The target is a fungal protein containing an MPN domain, and the sequence used here may be only part of the full protein. The site of interest spans helices, strands and loops, and it mixes nonpolar side chains with acidic and neutral polar ones.

The target sequence is: MRLPHVLQEQFLSLARPNTLKNIETCGILAGNLKNNVLTITTLILPKQTGTSDTCSTENEEDLFEFQNKHDLLTFGWIHTHPTQSCFLSSVDLHTHCSYQLMLPEAIAIVCSPSQTPNFGIFRLTDPPGLDIISTCRAERAFHTHPDKPIYTDASDTGFIEMINFDVNVVDLR

The starting design is a 63-residue helical minibinder: SGRERFRRIYRRLRRAAKNLSIREIRQHVFNLYRLAKAINPDMSDDDADRLFDFLLDEVLRYR

Co-folded model of the target and the binder:
């Protein structure tokens, strides 16, 4: 999967007003499949409601209509942790499960501007993380003491290639 | 390959269908439909519409 290197900087800039208020911002990572290569080309900022530790997208029908009109595939999502470290919470694991069911290569990017590391690229383990989370109830249940890691750092796999292209920003907020 | 991605996503979605709402299944089927168009850009609009309806019906049977 090809990822524009400017994505982190551009997303943090767009998220800055919320970050200063300790409010999470989220975005959709979208793009195309050409010659069996997945390329993130577009950062979509959907209408959303954030808190200090959550972010929910709104008007998903408008998001899907936009992506269908522009032939954009969903490759994952990105969100900020304004004050928290770089990790996936129980809520984030359930959110990412939806993306990873839609595309096995889907990634979750966390930006933690006040922490070190300040950036992480994650995926659910498959197996067992994807199956564990996908069979969970709708409640925010976290499996205590799992025998295996639920998620992992996707940047260490060598399947993510950083590229020197601009990202198209679509702000629907 | 793109066809291998499509088949894997379809099988995974089928297994998860019991834990998904009809709305969530429709979203996933839209993503499969867009993937099919990306794999075969020469697909007619009519064939694409039939594919969407077929996929939706098939996944809902596993719910």
């Amino acid at each position: 999967m090809r990822l524009p290197h400017v994505l982190q900087e551009q997303f943090l800039s767009l998220a800055r007003p919320n970050t200063l208020k300790n409010i999470e911002t989220c975005g959709i990572l979208a793009g195309n499949l050409k010659n069996n290569v997945l390329t993130i080309t577009t950062l979509i900022l959907p209408k959303q409601t954030g808190t200090s530790d959550t972010c929910s997208t709104e008007n998903e029908e408008d998001l899907f209509e936009f992506q269908n009109k522009h032939d954009l595939l969903t490759f994952g999502w990105i969100h900020t942790h304004p004050t928290q470290s770089c990790f996936l919470s129980s809520v984030d694991l359930h959110t990412h499960c939806s993306y990873q069911l839609m595309l096995p290569e889907a990634i979750a990017i966390v930006c933690s501007p006040s922490q070190t590391p300040n950036f992480g690229i994650f995926r659910l383990t498959d197996p067992p993380g994807l199956d564990i989370i996908s069979t969970c109830r709708a409640e925010r249940a976290f499996h205590t003491h799992p025998d295996k890691p639920i998620y992992t750092d996707a940047s260490d796999t060598g399947f993510i290639e950083m590229i020197n292209f601009d990202v198209n920003v679509v702000d629907l907020r | 390959s793109g066809r291998e991605r499509f088949r894997r996503i379809y099988r995974r979605l089928r297994r998860a269908a019991k834990n998904l709402s009809i709305r969530e299944i429709r979203q996933h089927v839209f993503n499969l439909y867009r993937l099919a168009k990306a794999i075969n850009p020469d697909m007619s609009d009519d064939d694409a519409d039939r594919l969407f309806d077929f996929l939706l019906d098939e996944v809902l049977r596993y719910r």

On the target, the site's nonpolar residues include Leu33, Phe64, Leu73, Leu101, Met102 and Pro104, and its acidic residues include Glu60, Asp71, Glu105 and Asp126. Every structure described here is a computed model, and every outcome is a prediction drawn from such models, not a measurement. Each variant makes substitutions in the parent, the best binder so far, and is compared with it. The first parent is the starting design, which cannot be placed reliably on the target.

The first variant combines Arg23Phe, Gln27Asp and Arg34Lys, and computed binding goes down. All three lie in the binder's second helix, which loses a positive charge and gains a negative one. That may suit an acidic site poorly, but neither design has a dependable pose against which to check the idea.

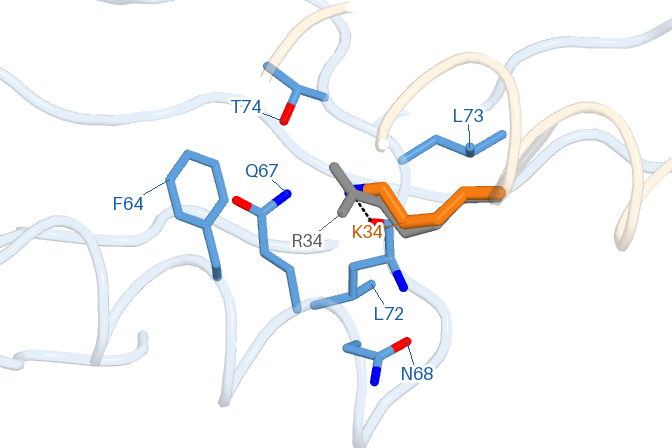
Arg34Lys near target Phe64, Gln67, Asn68 and Leu73, with the old side chain in gray, the new one in orange and target residues in blue. In every panel, a dashed line is a polar contact in that particular model; the description keeps to bonds found in a majority of the models.

With Ile9Val, Arg12Trp and Arg23Lys, computed binding also falls. In the binder's first helix, a nonpolar side chain shrinks and a cation gives way to a bulky ring, while the change in the second helix conserves charge. The placement stays uncertain, so no contact accounts for the loss.

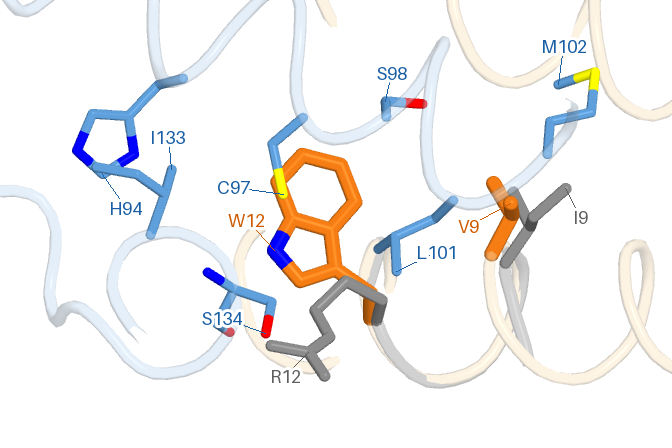
Arg12Trp and Ile9Val near target His94, Ser98, Leu101 and Met102, with the old binder laid onto the new pose.

Arg5Lys, alone in the first helix, lowers computed binding. Lysine keeps the charge but replaces a flat guanidinium group, able to donate hydrogen bonds in several directions, with a compact amine. Charge alone therefore seems insufficient here, although no trustworthy contacts show why.

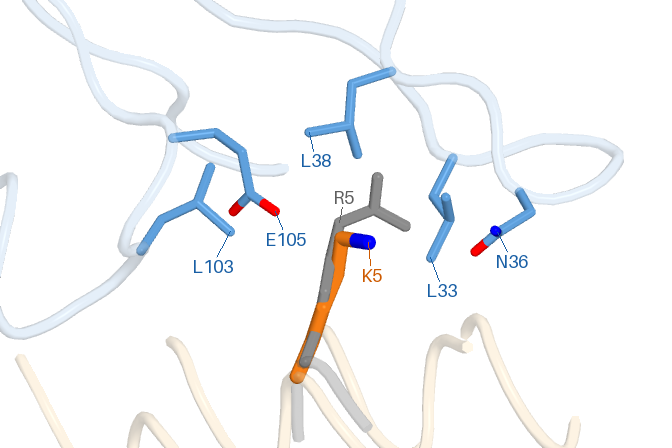
Arg5Lys with target Leu33, Asn36, Leu38 and Glu105.

Pairing Arg34Tyr with Lys37His sends computed binding down. Two flexible cations about a turn apart on the second helix become largely neutral rings. Without a settled pose, the effects of charge and shape cannot be told apart.

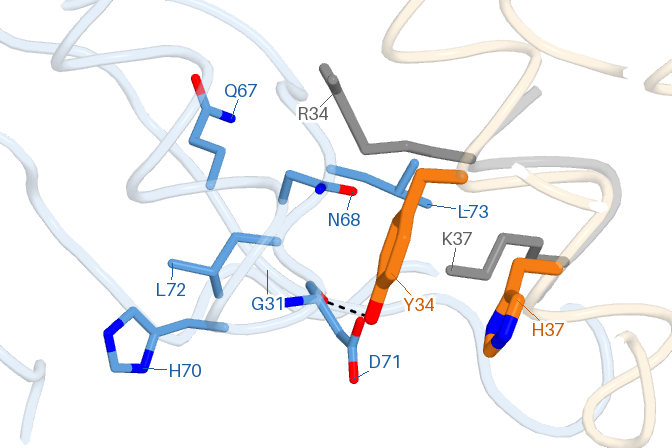
Arg34Tyr and Lys37His with target Gln67, Asn68, His70 and Asp71.

The combination of Ser1Gln, Arg5Asn and Lys37His reduces computed binding. It enlarges the binder's N-terminal residue and takes a positive charge from each of the first two helices. The complex is again too uncertain to explain the result.

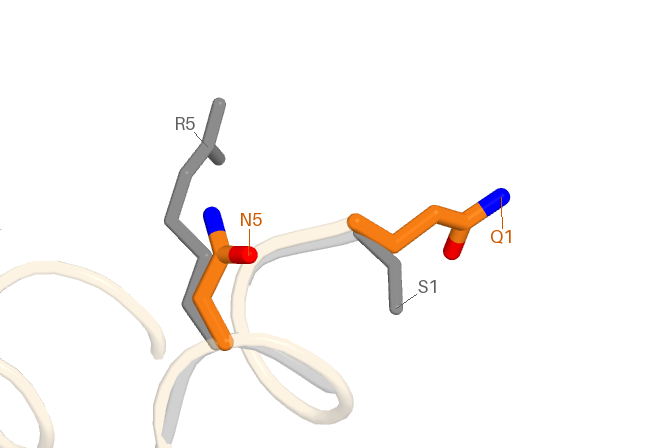
Arg5Asn and Ser1Gln, with the old binder laid onto the new pose and no target residue near enough to draw.

When Gly2Leu, Arg5Thr and Lys37Thr are made together, computed binding drops. The same two cations are lost, this time to threonine, whose branched side chain is generally less comfortable in a helix, and a leucine is added near the N terminus. Any of these could contribute.

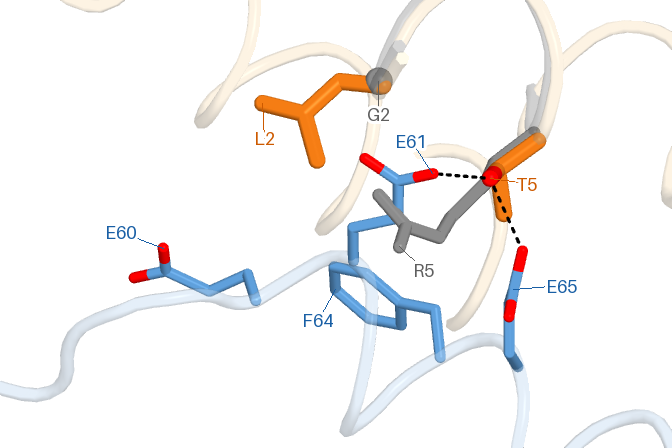
Arg5Thr and Gly2Leu near target Glu60, Glu61, Phe64 and Glu65, with the old binder superimposed on the new pose.

Ile9Leu, Ile22Thr and Met43Ile together take computed binding down. They reshape a nonpolar side chain in the first helix, make one in the second more polar, and add branching in a loop. The binder's own packing might suffer, but there is no reliable interface to inspect.

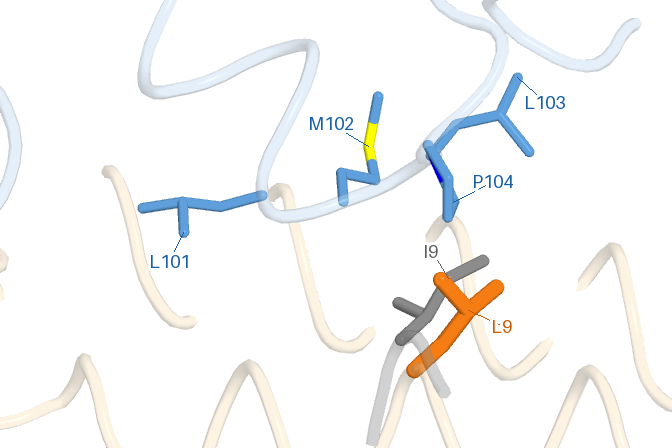
Ile9Leu with target Leu101, Met102, Leu103 and Pro104.

The single substitution Arg12Met lowers computed binding. Methionine keeps a long, flexible chain at this first-helix position but has no charge. This suggests that the arginine's head group is useful, though the uncertain pose identifies no partner for it.

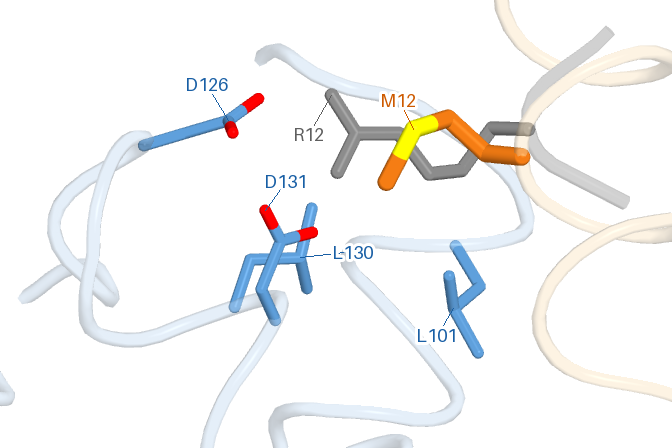
Arg12Met with target Leu101, Asp126, Leu130 and Asp131.

With Arg34Phe and Ala38Asn, computed binding is about unchanged. The second helix accepts an aromatic ring and a small amide at no clear net cost, but the binder still finds no definite position. The starting design remains the parent, with none of the substitutions so far retained.

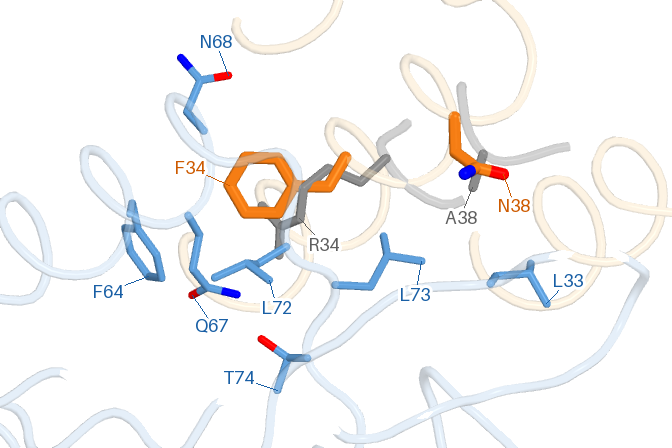
Arg34Phe and Ala38Asn with target Leu33, Phe64, Gln67, Asn68 and Leu73.

Gln27Arg and Asn31Gln, a turn apart on the second helix, raise computed binding sharply. The binder now takes a well-defined pose. Its Arg27 forms a salt bridge with target Glu60 and rests against target Met102. Its Gln31 hydrogen-bonds to the backbone of target Thr74 while lying against that residue and Met102.

Glutamine is one methylene longer than asparagine, which plausibly lets the amide reach the target's main chain, and arginine supplies a charge complementary to the nearby acid. This variant does not separate their contributions. It becomes the parent, carrying both forward.

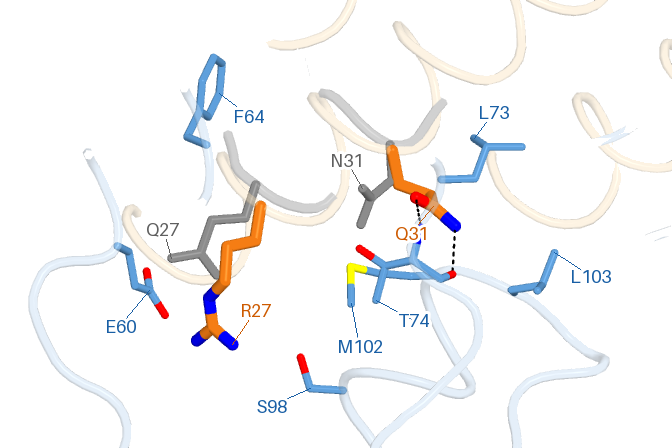
Gln27Arg and Asn31Gln with target Glu60, Phe64, Thr74 and Met102.

On this parent, Phe30Met with Gln31Leu sends computed binding steeply down. The binder's Phe30 had lain against target Phe64 and Asn68, and leucine cannot reproduce the hydrogen bond from binder Gln31 to the target backbone. The defined pose is lost, and either of these neighbouring changes could be responsible.

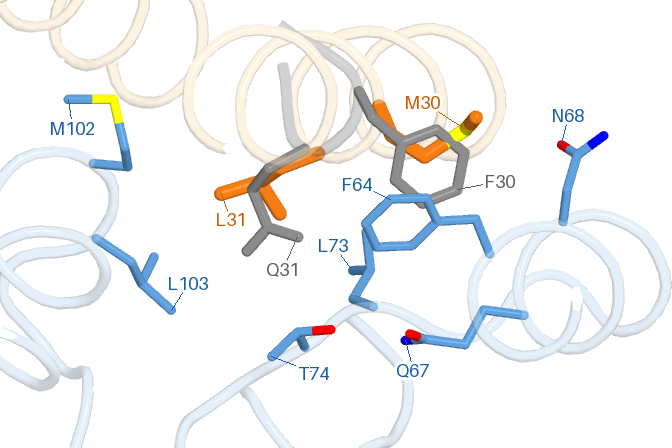
Gln31Leu and Phe30Met with target Phe64, Asn68, Thr74 and Met102.

Arg5Glu, Asn19Asp and His28Tyr together cause a large fall in computed binding. In the parent, Arg5 hydrogen-bonds to target Asn36 and pairs with target Glu105, and Asn19, at the end of the first helix, touches target Arg137. The binder's His28 bonds to the backbone of target Ser98 and contacts target Leu101 and Met102. The variant has no reliable placement. Repulsion from target Glu105 and crowding by the larger tyrosine are both reasonable explanations, but neither is isolated.

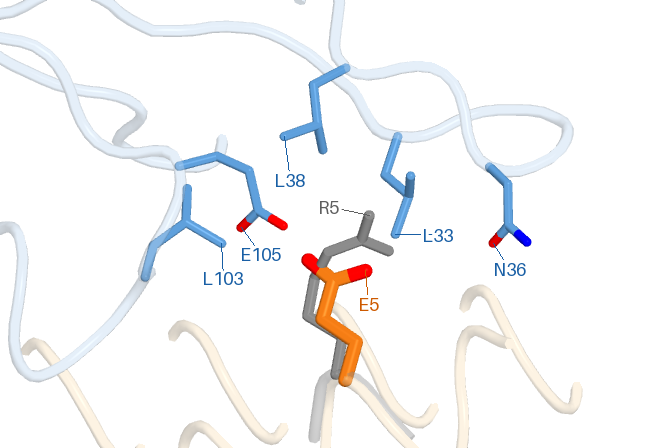
Arg5Glu with target Leu33, Asn36, Leu38 and Glu105.

With Arg5Ala, Asn19Gln and Arg23Lys, computed binding again goes far down, and the pose becomes uncertain. Alanine can make neither of the polar contacts of binder Arg5, and glutamine lengthens the side chain that met target Arg137. Lysine could in principle keep the salt bridge from binder position 23 to target Glu60, though with different reach. The result fits a role for Arg5 without proving one.

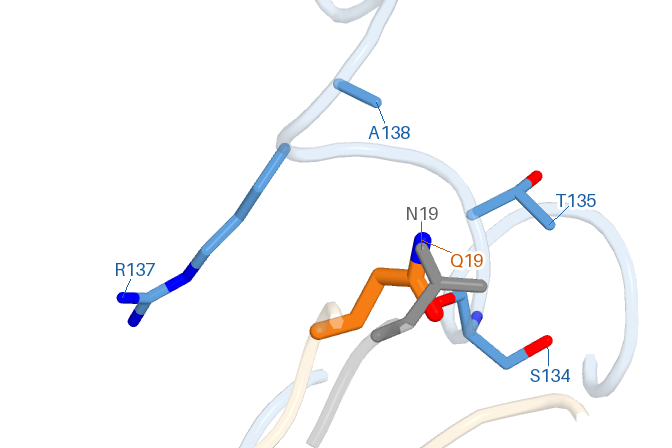
Asn19Gln with target Ser134, Thr135, Arg137 and Ala138.

Gln31Met by itself lowers computed binding greatly. Methionine sits against target Leu73 and Met102, but the hydrogen bond to the target's Thr74 backbone is gone. Elsewhere, binder Ile9 loses contact with target Pro104. A new hydrogen bond from binder Glu24 to target Ser98 and a new contact between binder Arg34 and target Asn68 do not compensate.

Because methionine and glutamine are similar in size, the likely missing feature is the amide. A backbone polar group covered by a binder gives up its bonds to water and generally needs a replacement partner, even when its surroundings are nonpolar.

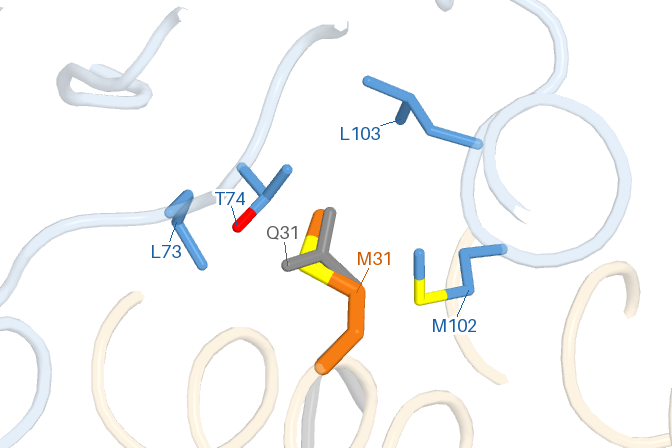
Gln31Met with target Leu73, Thr74, Met102 and Leu103.

Asn19Asp, Arg27Lys and Phe30Asn leave computed binding roughly level. The binder's Asp19 only grazes target Ser134, Thr135 and Arg137. Its Lys27 keeps the salt bridge to target Glu60 while leaning on target Phe64 instead of Met102. Its Asn30 trades aromatic packing for a hydrogen bond to target Asn68, which also gains contacts with binder Tyr33 and Arg34. Either cation appears workable at position 27, and a ring seems dispensable at position 30, although gains and losses may be cancelling. The parent is kept.

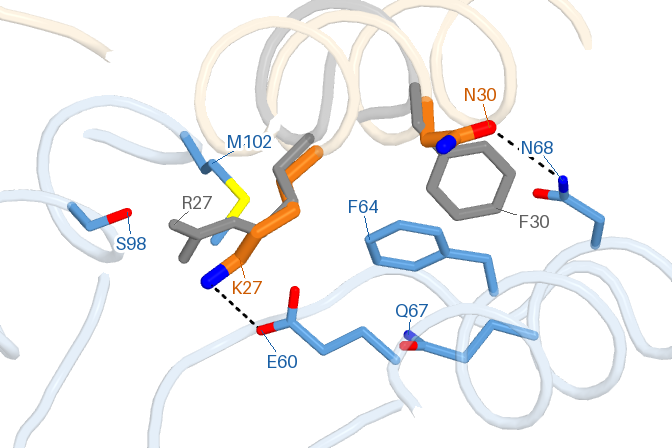
Arg27Lys and Phe30Asn with target Glu60, Phe64, Asn68 and Met102.

His28Ile, a single change in the second helix, drives computed binding strongly up. Isoleucine gives up the histidine's hydrogen bond and packing with target Ser98 but keeps contact with target Leu101 and Met102. In addition, binder Leu20 now meets target Leu101, and binder Arg23 hydrogen-bonds to both the backbone and the side chain of target Thr57.

An aliphatic side chain probably matches this nonpolar patch better than an imidazole, which is costlier to remove from water, and it may let nearby residues settle more closely. A backbone hydrogen bond is thus expendable at position 28, only a turn from position 31, where one appears important. This variant becomes the parent.

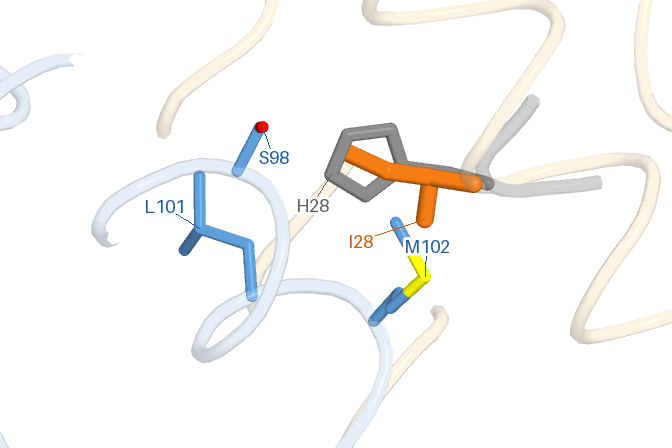
His28Ile with target Ser98, Leu101 and Met102.

Combining Arg12Ile, Phe30Ser and Arg34Trp brings computed binding far down. The binder's Ile12 touches target Leu101 but forfeits a salt bridge to target Asp126. Its Ser30 reaches only target Phe64, where phenylalanine also covered Gln67 and Asn68. Its Trp34 keeps a hydrogen bond to target Asn68 and spreads over target Phe64, Gln67 and Leu73, but loses the salt bridge to target Asp71.

Packing also disappears between binder Ala16, Arg27 and Tyr33 and target Leu101, Glu60 and Asn68, respectively. The new nonpolar contacts apparently cannot repay these combined losses, and the substitutions are discarded.

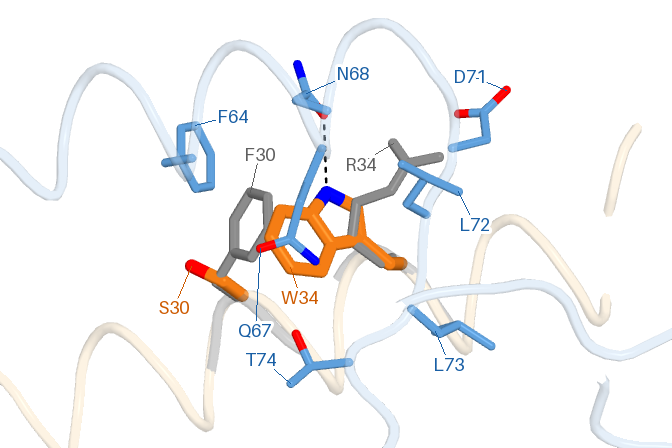
Arg34Trp and Phe30Ser with target Phe64, Gln67, Asn68, Asp71 and Leu73.

With Tyr33Arg, Arg34Gln and Ala38Val, all in the second helix, computed binding goes up. The binder's Arg33 keeps a hydrogen bond to target Asn68 without the tyrosine's packing. Its Gln34 exchanges the arginine's contacts with target Asn68 and Asp71 for hydrogen bonds to the backbone of target Gln67 and Leu72. Its Val38 reaches target Leu33, whereas alanine had no consistent contact.

Target Asp71 now pairs with binder Lys37. The gain may come from adding backbone bonds and a nonpolar contact while that acid still has a partner, but no one substitution can take the credit. All three are retained.

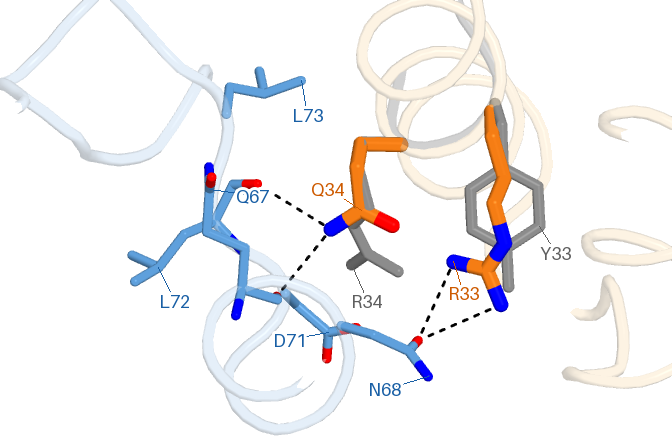
Arg34Gln and Tyr33Arg with target Gln67, Asn68, Asp71 and Leu72.

This variant is the best design overall, carrying Gln27Arg, His28Ile, Asn31Gln, Tyr33Arg, Arg34Gln and Ala38Val. Its computed binding is far above that of the starting design, and its interface is predicted with confidence.

Its sequence is: SGRERFRRIYRRLRRAAKNLSIREIRRIVFQLRQLAKVINPDMSDDDADRLFDFLLDEVLRYR

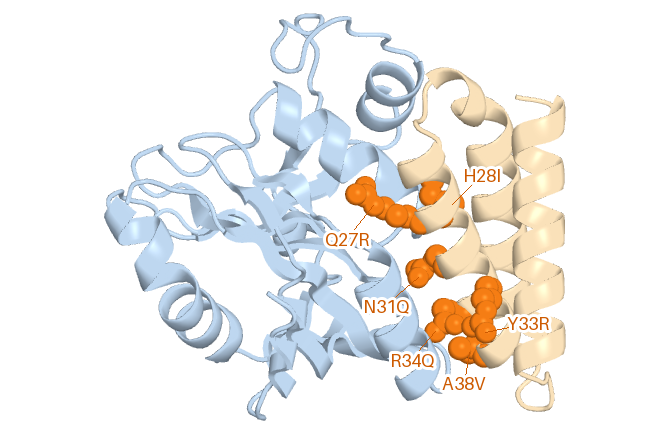
The whole final complex, with the target in pale blue, the binder in pale orange and the side chains that differ from the start as orange spheres.

The predictions favor a binder that covers the target's Leu101, Met102 and Pro104 with aliphatic side chains and places an amide beside them to meet the target backbone. The clearest evidence, from single substitutions, is for isoleucine at binder position 28 and glutamine at position 31, which in the final model bonds to the main chain of target Thr74 and Met102. Binder Ile9, Ala16 and Leu20 complete the nonpolar cover. Farther along the second helix, Arg33, Gln34 and Val38 are favored as a group. Binder Phe30 lies on target Phe64, Gln67 and Asn68, though asparagine is tolerated there in one combination.

Around this centre, the predictions favor cations facing the target's acids: binder Arg23 and an arginine or lysine at position 27 for target Glu60, binder Arg5 for target Glu105, binder Arg8 and Arg12 for target Asp126, and binder Lys37 for target Asp71. Most of these pairings rest on modelled contacts and combined substitutions, although replacing Arg5 or Arg12 alone lowers computed binding in the starting design. The changes to avoid are a nonpolar side chain at binder position 31 and the loss of arginine at positions 5 and 12. Tyrosine at position 28 and acids at positions 5 or 27 are also suspect, with less certainty because each appears only alongside other substitutions.